# Editing a minibinder against the sulfur carrier protein ThiS

The target was ThiS from Novosphingobium, a small sulfur carrier protein of thiamine biosynthesis.

Target sequence: MAQNDTPNALISLTVNGEPHRIAAGSTIADLVAEIGLDPAKVAVERNAEIAPRSTLADVTLGEGDTLEIVHFVGGG

Starting binder, 80 residues: DDDEDELEKAFLELFEKPIEEVKEQAKRLPTEEAKELFKAHFRRELRLIKSTGPTSKEVVRRLRRAFIIAYSNALDDIEQ

Modelled complex:
Amino acid sequence: MAQNDTPNALISLTVNGEPHRIAAGSTIADLVAEIGLDPAKVAVERNAEIAPRSTLADVTLGEGDTLEIVHFVGGG
Amino acid sequence: DDDEDELEKAFLELFEKPIEEVKEQAKRLPTEEAKELFKAHFRRELRLIKSTGPTSKEVVRRLRRAFIIAYSNALDDIEQ
Repeated sequence: MAQNDTPNALISLTVNGEPHRIAAGSTIADLVAEIGLDPAKVAVERNAEIAPRSTLADVTLGEGDTLEIVHFVGGG
Repeated sequence: DDDEDELEKAFLELFEKPIEEVKEQAKRLPTEEAKELFKAHFRRELRLIKSTGPTSKEVVRRLRRAFIIAYSNALDDIEQ
């Protein structure tokens, strides 16, 4: 039986200057978790705009997105 | 080498005060308008960093990352 269910087609991003691929439909929070970081402990710029930390789980990534994800520990 | 560190310090000092001024203005706005104000201000600041371009790519990247942290934290503050 042919399966037309491909819910996790990949999209291509640039993350911290490096190519990265992730399932289509993923959010910024999904990406942060996939690379092993805590979404509460990062600061994110997407496509030259700050992505407010409160929105990371609500922003769906798109093909060709460029992200800078900065992990920090509370002080600096 | 020391000149690039001093240039980075000078850039950070130039932009720290504007961030605080934007935070004070944002306190008087509804949250969605405050977020748009921070986004617009961040874009403006990032353009300034890129347009002053004699700095090494590493210094530019360090400044960009510092600004990403600062503006992210400022947005958290206005949402609190």

The site on ThiS combined a nonpolar patch (Ala43, Val44, Ile50, Pro52 and Val70) with the acidic Glu45, Glu49 and Glu68 and a short helix carrying Arg53 and Ser54. The binder met it with its second and third helices.

Every structure and outcome here reflects a computed view of the interface, with nothing measured in a lab. Each round edited the current lead, meaning the best design up to that point.

## Round 1

Phe42→Lys + Ile68→Arg + Glu79→Gln produced far looser predicted binding than the starting design, which remained the lead. Binder Phe42 had rested against target Glu45 and the Ala48–Ile50 loop, binder Ile68 had sat on the nonpolar patch, and binder Glu79 had hydrogen-bonded to target Ser54. The variant could not be placed reliably, plausibly because burying charges where nonpolar groups had packed is costly.

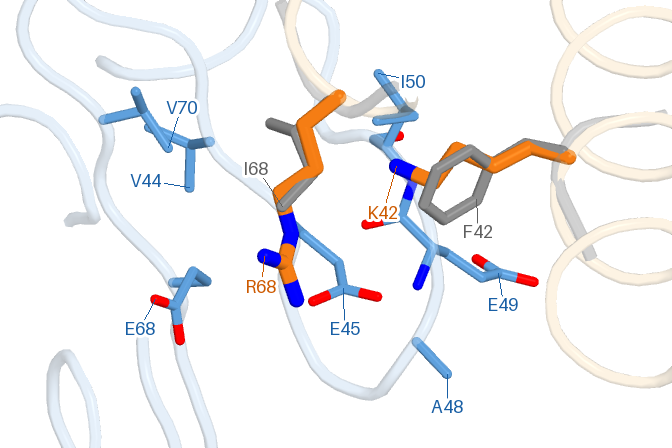
Ile68→Arg + Phe42→Lys overlaid on the earlier pose, with old side chains gray, new ones orange and target residues, including Glu45, Ile50 and Val70, blue. In every panel, a dashed line is a polar contact in that particular model; some don't hold up in repeat predictions, and the text doesn't count them.

## Round 2

The Phe42→Tyr + Ile69→Leu + Ser72→Val variant was predicted to bind better and became the current lead. On helix 2, Tyr42 kept a ring against target Glu45 and Ile50 and added a hydrogen bond to that glutamate. On helix 3, Val72 touched target Ala43, as serine had, and also reached Ile50, while binder Ile68 lost that contact. Binder Leu69 stayed on target Phe72 but left Val70, and binder Arg65 gained a hydrogen bond to the backbone of target Ile69.

Tyrosine's hydroxyl and valine's extra nonpolar surface may both have helped, but their effects could not be separated.

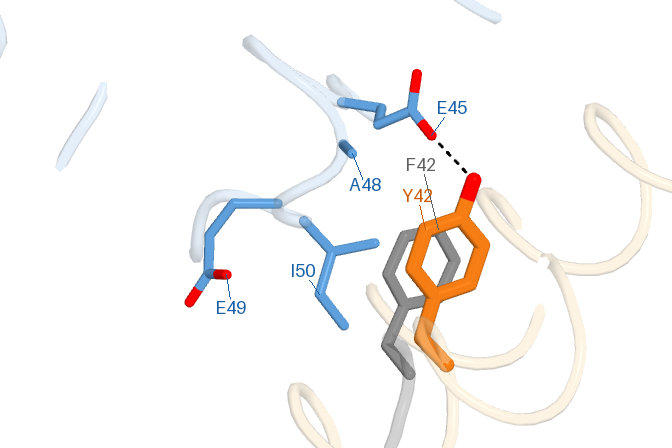
Phe42→Tyr beside target Glu45, Ala48, Glu49 and Ile50.

## Round 3

With Tyr42→Pro + Arg64→Ser, affinity was expected to fall sharply, so the lead stood. Binder Pro42 lost the hydrogen bond to target Glu45 and only grazed Ile50. Binder Arg64 had formed salt bridges with target Glu45 and Glu68, whereas the short serine made no lasting contact. Proline may also have disturbed helix 2.

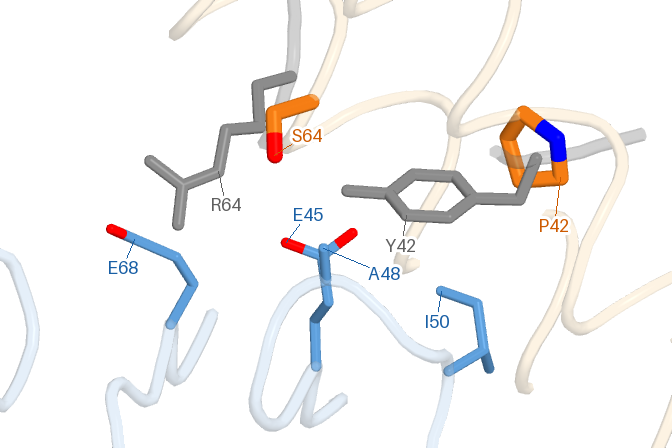
Tyr42→Pro + Arg64→Ser with target Glu45, Ile50 and Glu68.

## Round 4

When Lys39→His + Glu79→Ser was modeled, the complex was destabilized, and the edits were discarded. On helix 2, His39 lay against target Glu49 and Ile50 but lacked lysine's salt bridge to Glu49, as expected of a mostly neutral side chain. Near the end of helix 3, Ser79 lost the hydrogen bond to target Ser54. Either loss could have mattered.

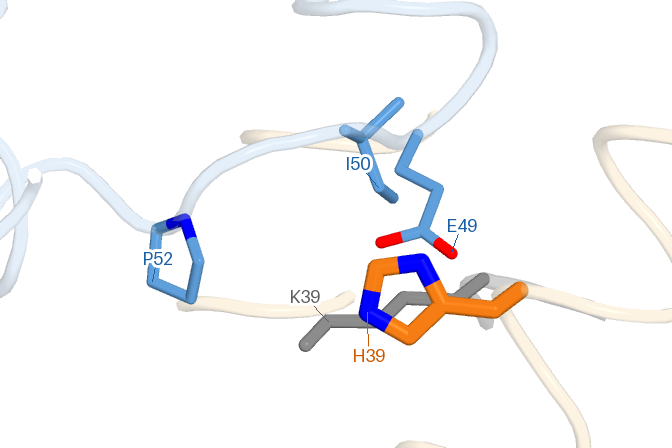
Lys39→His near target Glu49, Ile50 and Pro52.

## Round 5

As for Phe38→Trp + Ile68→Lys + Leu75→Glu, predicted binding suffered greatly, and the lead was unchanged. Binder Phe38 had only brushed target Ile50, but binder Ile68 had covered target Ala43, Val44 and Val70, and binder Leu75 had lain on target Ile50 and Pro52. No dependable complex emerged. Putting charges at these nonpolar contacts was a likely cause, though the larger ring could have contributed.

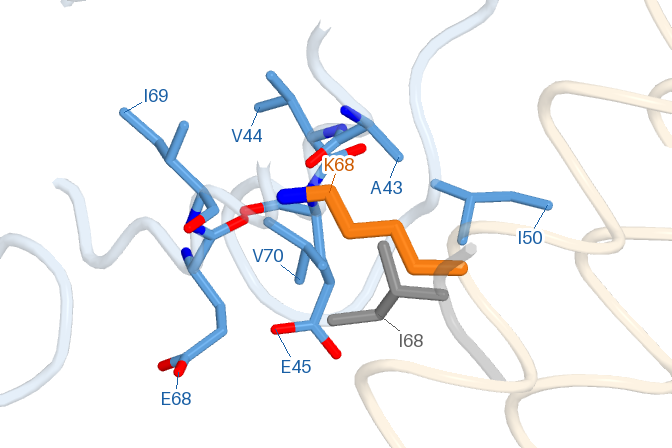
Ile68→Lys overlaid on the earlier pose, among target Ala43, Val44, Glu45 and Val70.

## Round 6

Compared with the current lead, Glu13→Ser + Lys39→Leu + Asn73→Leu gave much looser modeled binding and was set aside. Position 13, on helix 1, had no stable target contact before or after. Binder Leu39 gave up the salt bridge to target Glu49, and binder Leu73 traded a hydrogen bond to target Arg53 for contact with Phe72. Binder Tyr42, though unedited, lost its hold on target Glu45 and Ile50, suggesting that the polar links had helped position the helices.

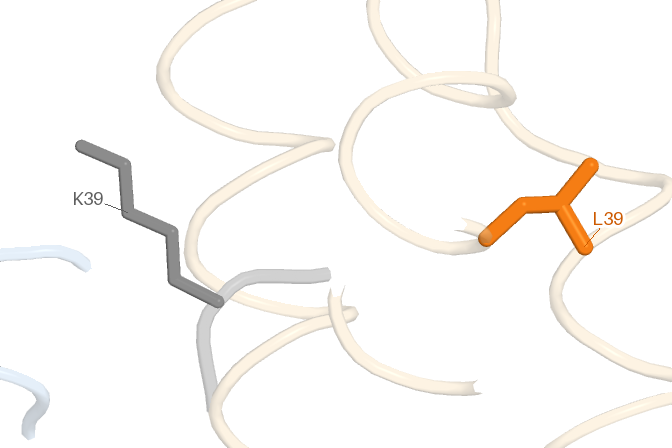
Lys39→Leu, with the old binder overlaid on the new pose and no target residue near enough to draw.

## Round 7

The Arg64→Asn + Arg65→Lys variant was predicted to bind worse and was dropped. On helix 3, Asn64 lost the salt bridges to target Glu45 and Glu68, scarcely reaching the latter. Binder Lys65 still touched target Val70, but no longer paired with target Glu68 or the Ile69 backbone. A positive charge alone did not preserve these contacts, perhaps because they needed arginine's reach and broad hydrogen-bonding group.

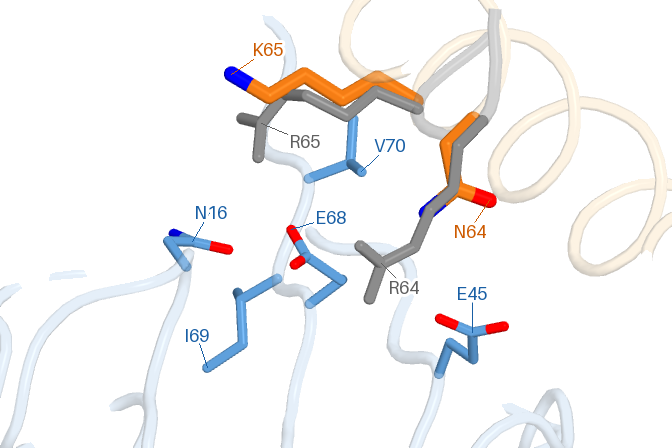
Arg64→Asn + Arg65→Lys facing target Glu45, Glu68, Ile69 and Val70.

## Round 8

With the binder carrying Arg64→Asn + Ile68→Asp, computed affinity fell steeply, and the lead stayed. No trustworthy binding geometry was found. Asn64 had still allowed a defined complex in round 7, which pointed toward binder Asp68 as the added problem. It replaced a nonpolar contact with a negative charge beside target Glu45 and Glu68, inviting repulsion.

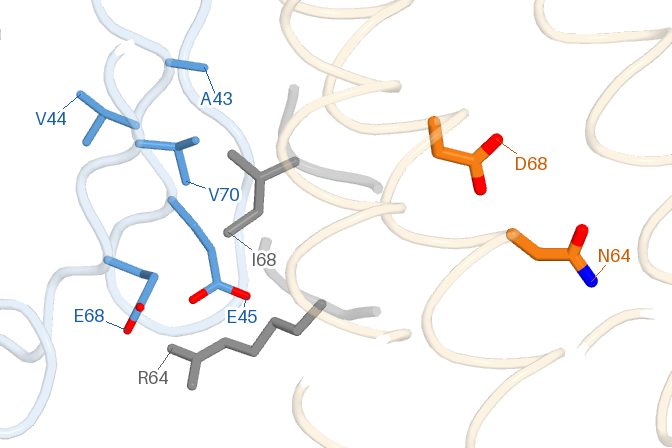
Arg64→Asn + Ile68→Asp overlaid on the earlier pose, with target Ala43, Glu45, Glu68 and Val70.

## Round 9

Modeling Tyr42→Trp + Arg64→His strongly destabilized the complex, and neither edit was kept. Both original binder residues had bonded to target Glu45, and Arg64 also to target Glu68. Tryptophan is bulkier than tyrosine and lacks its hydroxyl, while histidine is shorter than arginine and usually uncharged. These were plausible causes, but the variant's placement was too uncertain to reveal new contacts.

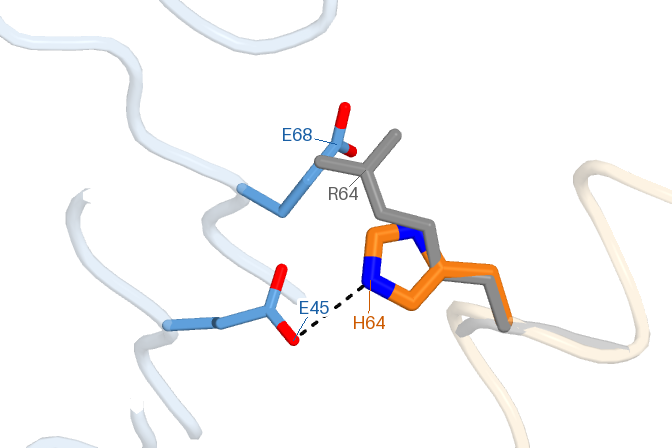
Arg64→His beside target Glu45 and Glu68.

## Round 10

In the case of Arg65→Val + Ile68→Phe + Leu69→Ile, predicted binding suffered badly, leaving the lead in place. The binder found no convincing position. Valine could not supply arginine's bonds to target Glu68 and Ile69, and phenylalanine may have been too bulky against the target's strands. Isoleucine at binder position 69 had been tolerated in the starting design, making it a weaker suspect.

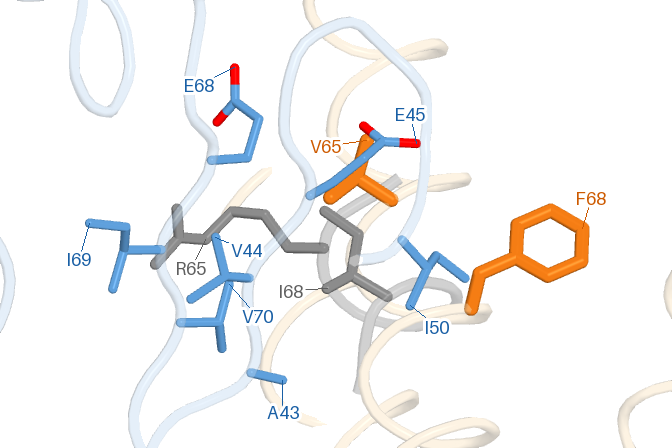
Arg65→Val + Ile68→Phe with target Ala43, Glu45, Glu68 and Val70.

## Round 11

Arg43→Tyr + Asn73→Asp + Asp76→Trp produced far looser computed binding than the current lead and was rejected. Binder Arg43 had paired with target Glu49, while binder Asn73 and Asp76 had held target Arg53 by a hydrogen bond and a salt bridge, respectively. Removing complementary charges from both helices might explain why no reliable arrangement remained.

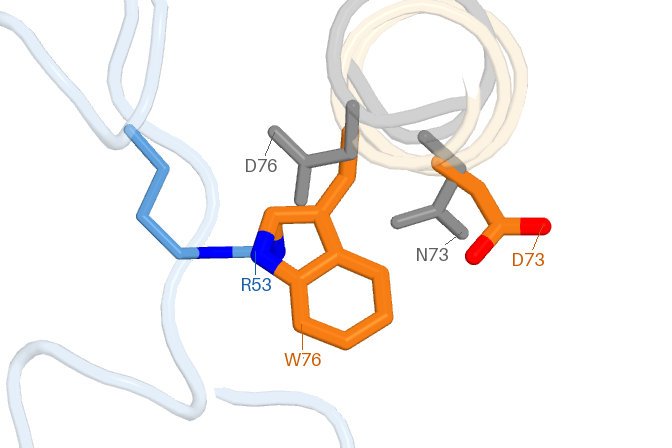
Asn73→Asp + Asp76→Trp around target Arg53.

## Round 12

The Ile68→Leu + Asp76→Phe + Glu79→Gln variant was predicted to bind far worse and was dropped. Its position on ThiS was unresolved. Binder Phe76 could not form a salt bridge with target Arg53, and binder Gln79 altered the partner of target Ser54. Leucine's different branching may have fitted the nonpolar patch poorly, but this combination could not establish that.

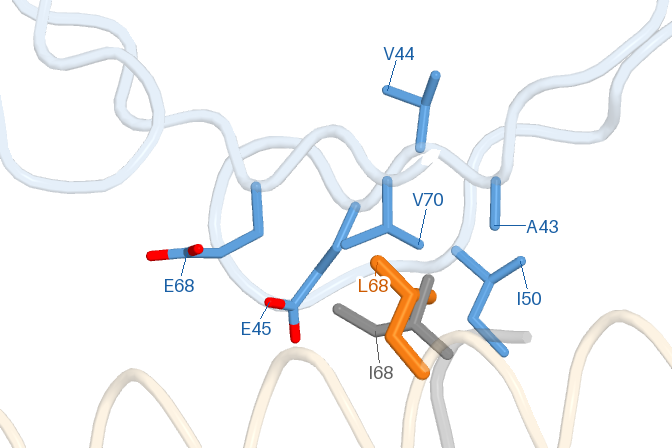
Ile68→Leu among target Ala43, Val44, Ile50 and Val70.

## Round 13

With Tyr42→Leu + Leu46→His, expected affinity dropped a long way, so the lead was retained. Binder Leu42 lacked the ring and hydroxyl that had engaged target Ile50 and Glu45. One helical turn along, Leu46 had only skimmed target Glu45. The variant had no credible placement, and the old contacts made the missing tyrosine the likelier reason.

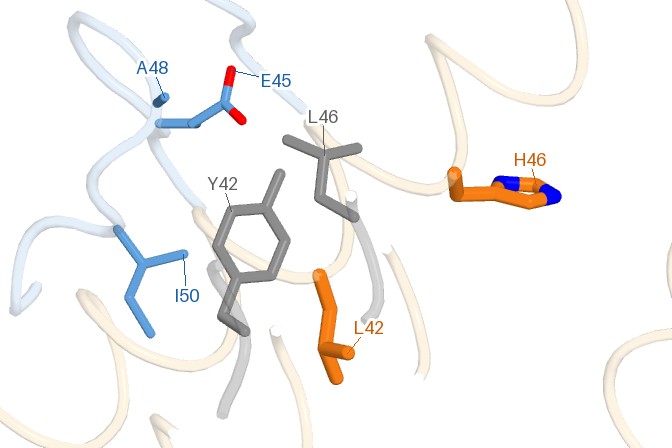
Tyr42→Leu + Leu46→His overlaid on the earlier pose, near target Glu45, Ala48 and Ile50.

## Round 14

When Leu69→Gln + Asn73→Phe was modeled, the complex was less stable, and the edits were left behind. Binder Gln69 kept leucine's contact with target Phe72, though with a more polar side chain. Binder Phe73 met that same ring but lost the hydrogen bond to target Arg53. As in round 6, nonpolar contact seemed a poor exchange for this bond.

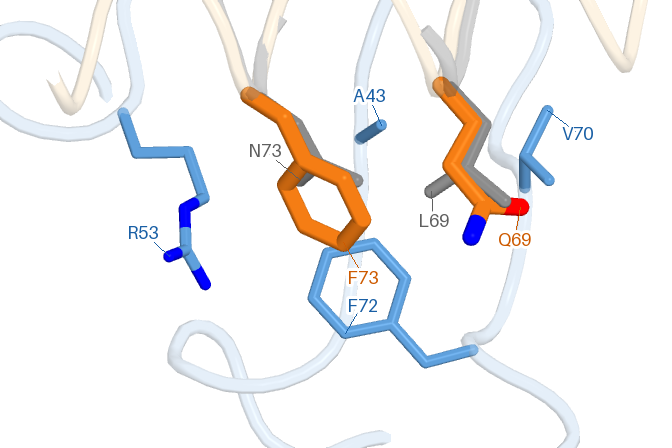
Leu69→Gln + Asn73→Phe with target Arg53, Val70 and Phe72.

## Round 15

For Glu8→Ala + Leu69→Ala + Val72→Thr, computed binding suffered, and the lead held. Position 8, on helix 1, stayed out of steady contact, and binder Ala69 still touched target Phe72. Binder Thr72 kept target Ala43 but exchanged Ile50 for Arg53, while binder Ile68 regained target Ile50. A smaller side chain at 69 and a hydroxyl replacing a methyl at 72 may have weakened nonpolar packing.

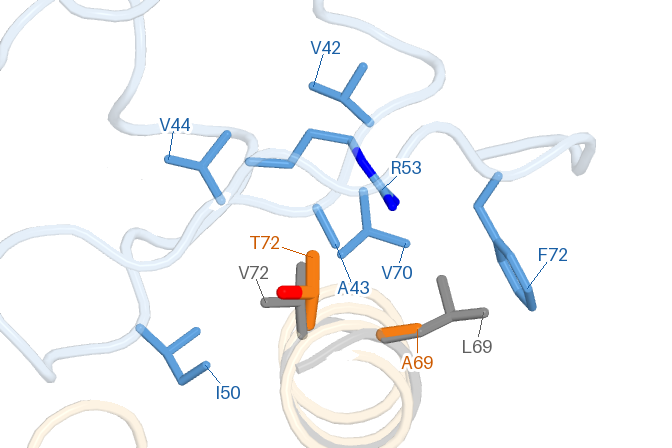
Leu69→Ala + Val72→Thr near target Ala43, Ile50, Arg53 and Phe72.

## Round 16

Against the current lead, Tyr42→Arg + Leu46→Gln gave much looser predicted binding and was not adopted. Binder Arg42 formed a salt bridge with target Glu45 but no longer covered Ile50, and binder Gln46 made no persistent contact. Binder Arg65 also lost its packing and salt bridge with target Glu68. The new charge pair apparently could not make up for these losses.

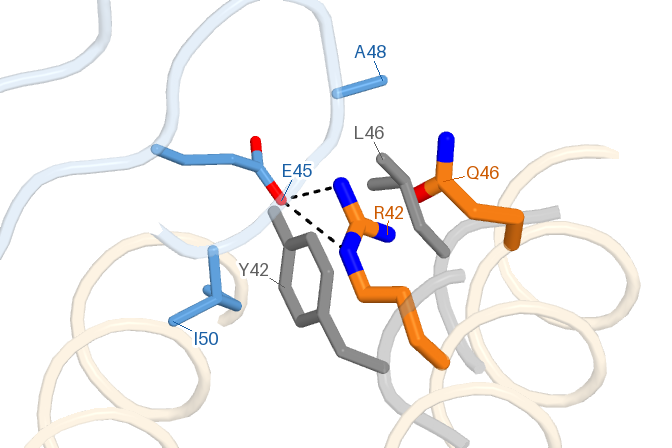
Tyr42→Arg + Leu46→Gln beside target Glu45, Ala48 and Ile50.

## Round 17

The Ile49→Leu + Leu75→Ile variant was predicted to bind better and became the current lead. Position 49, on helix 2, made no sustained target contact in either form, and binder Ile75 lay on target Ile50 and Pro52 as leucine had. The contacts did not explain the gain.

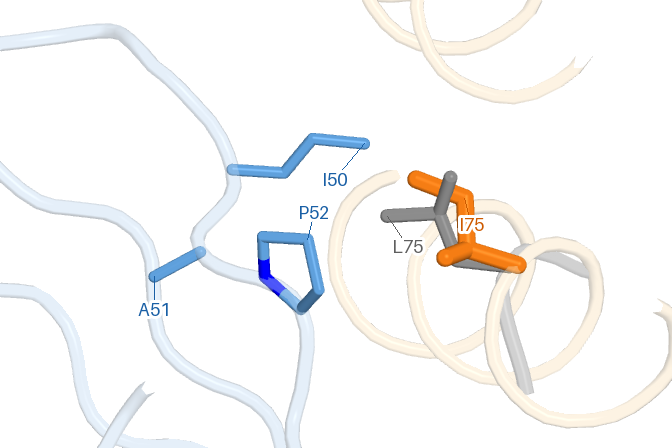
Leu75→Ile against target Ile50, Ala51 and Pro52.

## The final design

The best design came from round 17 and carried Phe42→Tyr + Ile49→Leu + Ile69→Leu + Ser72→Val + Leu75→Ile. It was predicted to bind far better than the start, with moderate confidence in its interface.

Final sequence: DDDEDELEKAFLELFEKPIEEVKEQAKRLPTEEAKELFKAHYRRELRLLKSTGPTSKEVVRRLRRAFILAYVNAIDDIEQ

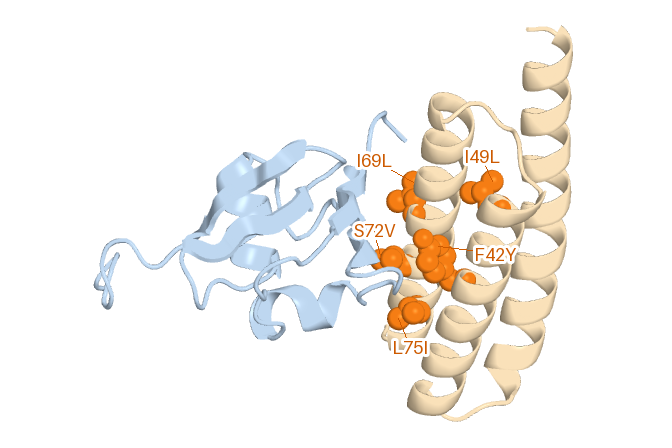
The final complex, with the target pale blue, the binder pale orange and side chains that differ from the start as orange spheres.

## What ThiS wants from a binder

The predictions favored a nonpolar center of moderately sized, branched side chains on helix 3. Binder Ile68 covered target Ala43, Val44 and Val70, binder Val72 met target Ala43 and Ile50, and binder Ile75 met target Ile50 and Pro52. On helix 2 they favored Tyr42, which both covered target Ile50 and hydrogen-bonded to Glu45.

Around that center, they favored matched polar partners. Binder Arg61, Arg64 and Arg65 paired with target Glu68, with Arg64 also reaching target Glu45, and binder Lys39 and Arg43 paired with target Glu49. Binder Asn73 and Asp76 held target Arg53, and binder Glu79 bonded to target Ser54.

Because every round combined edits, these preferences are inferences for any one position. The predictions argued against charge or a bulky ring at binder position 68, against stripping the ring from position 42 or enlarging it, against shortening Arg64 or Arg65, and against replacing the partners of target Glu49 and Arg53 with nonpolar side chains.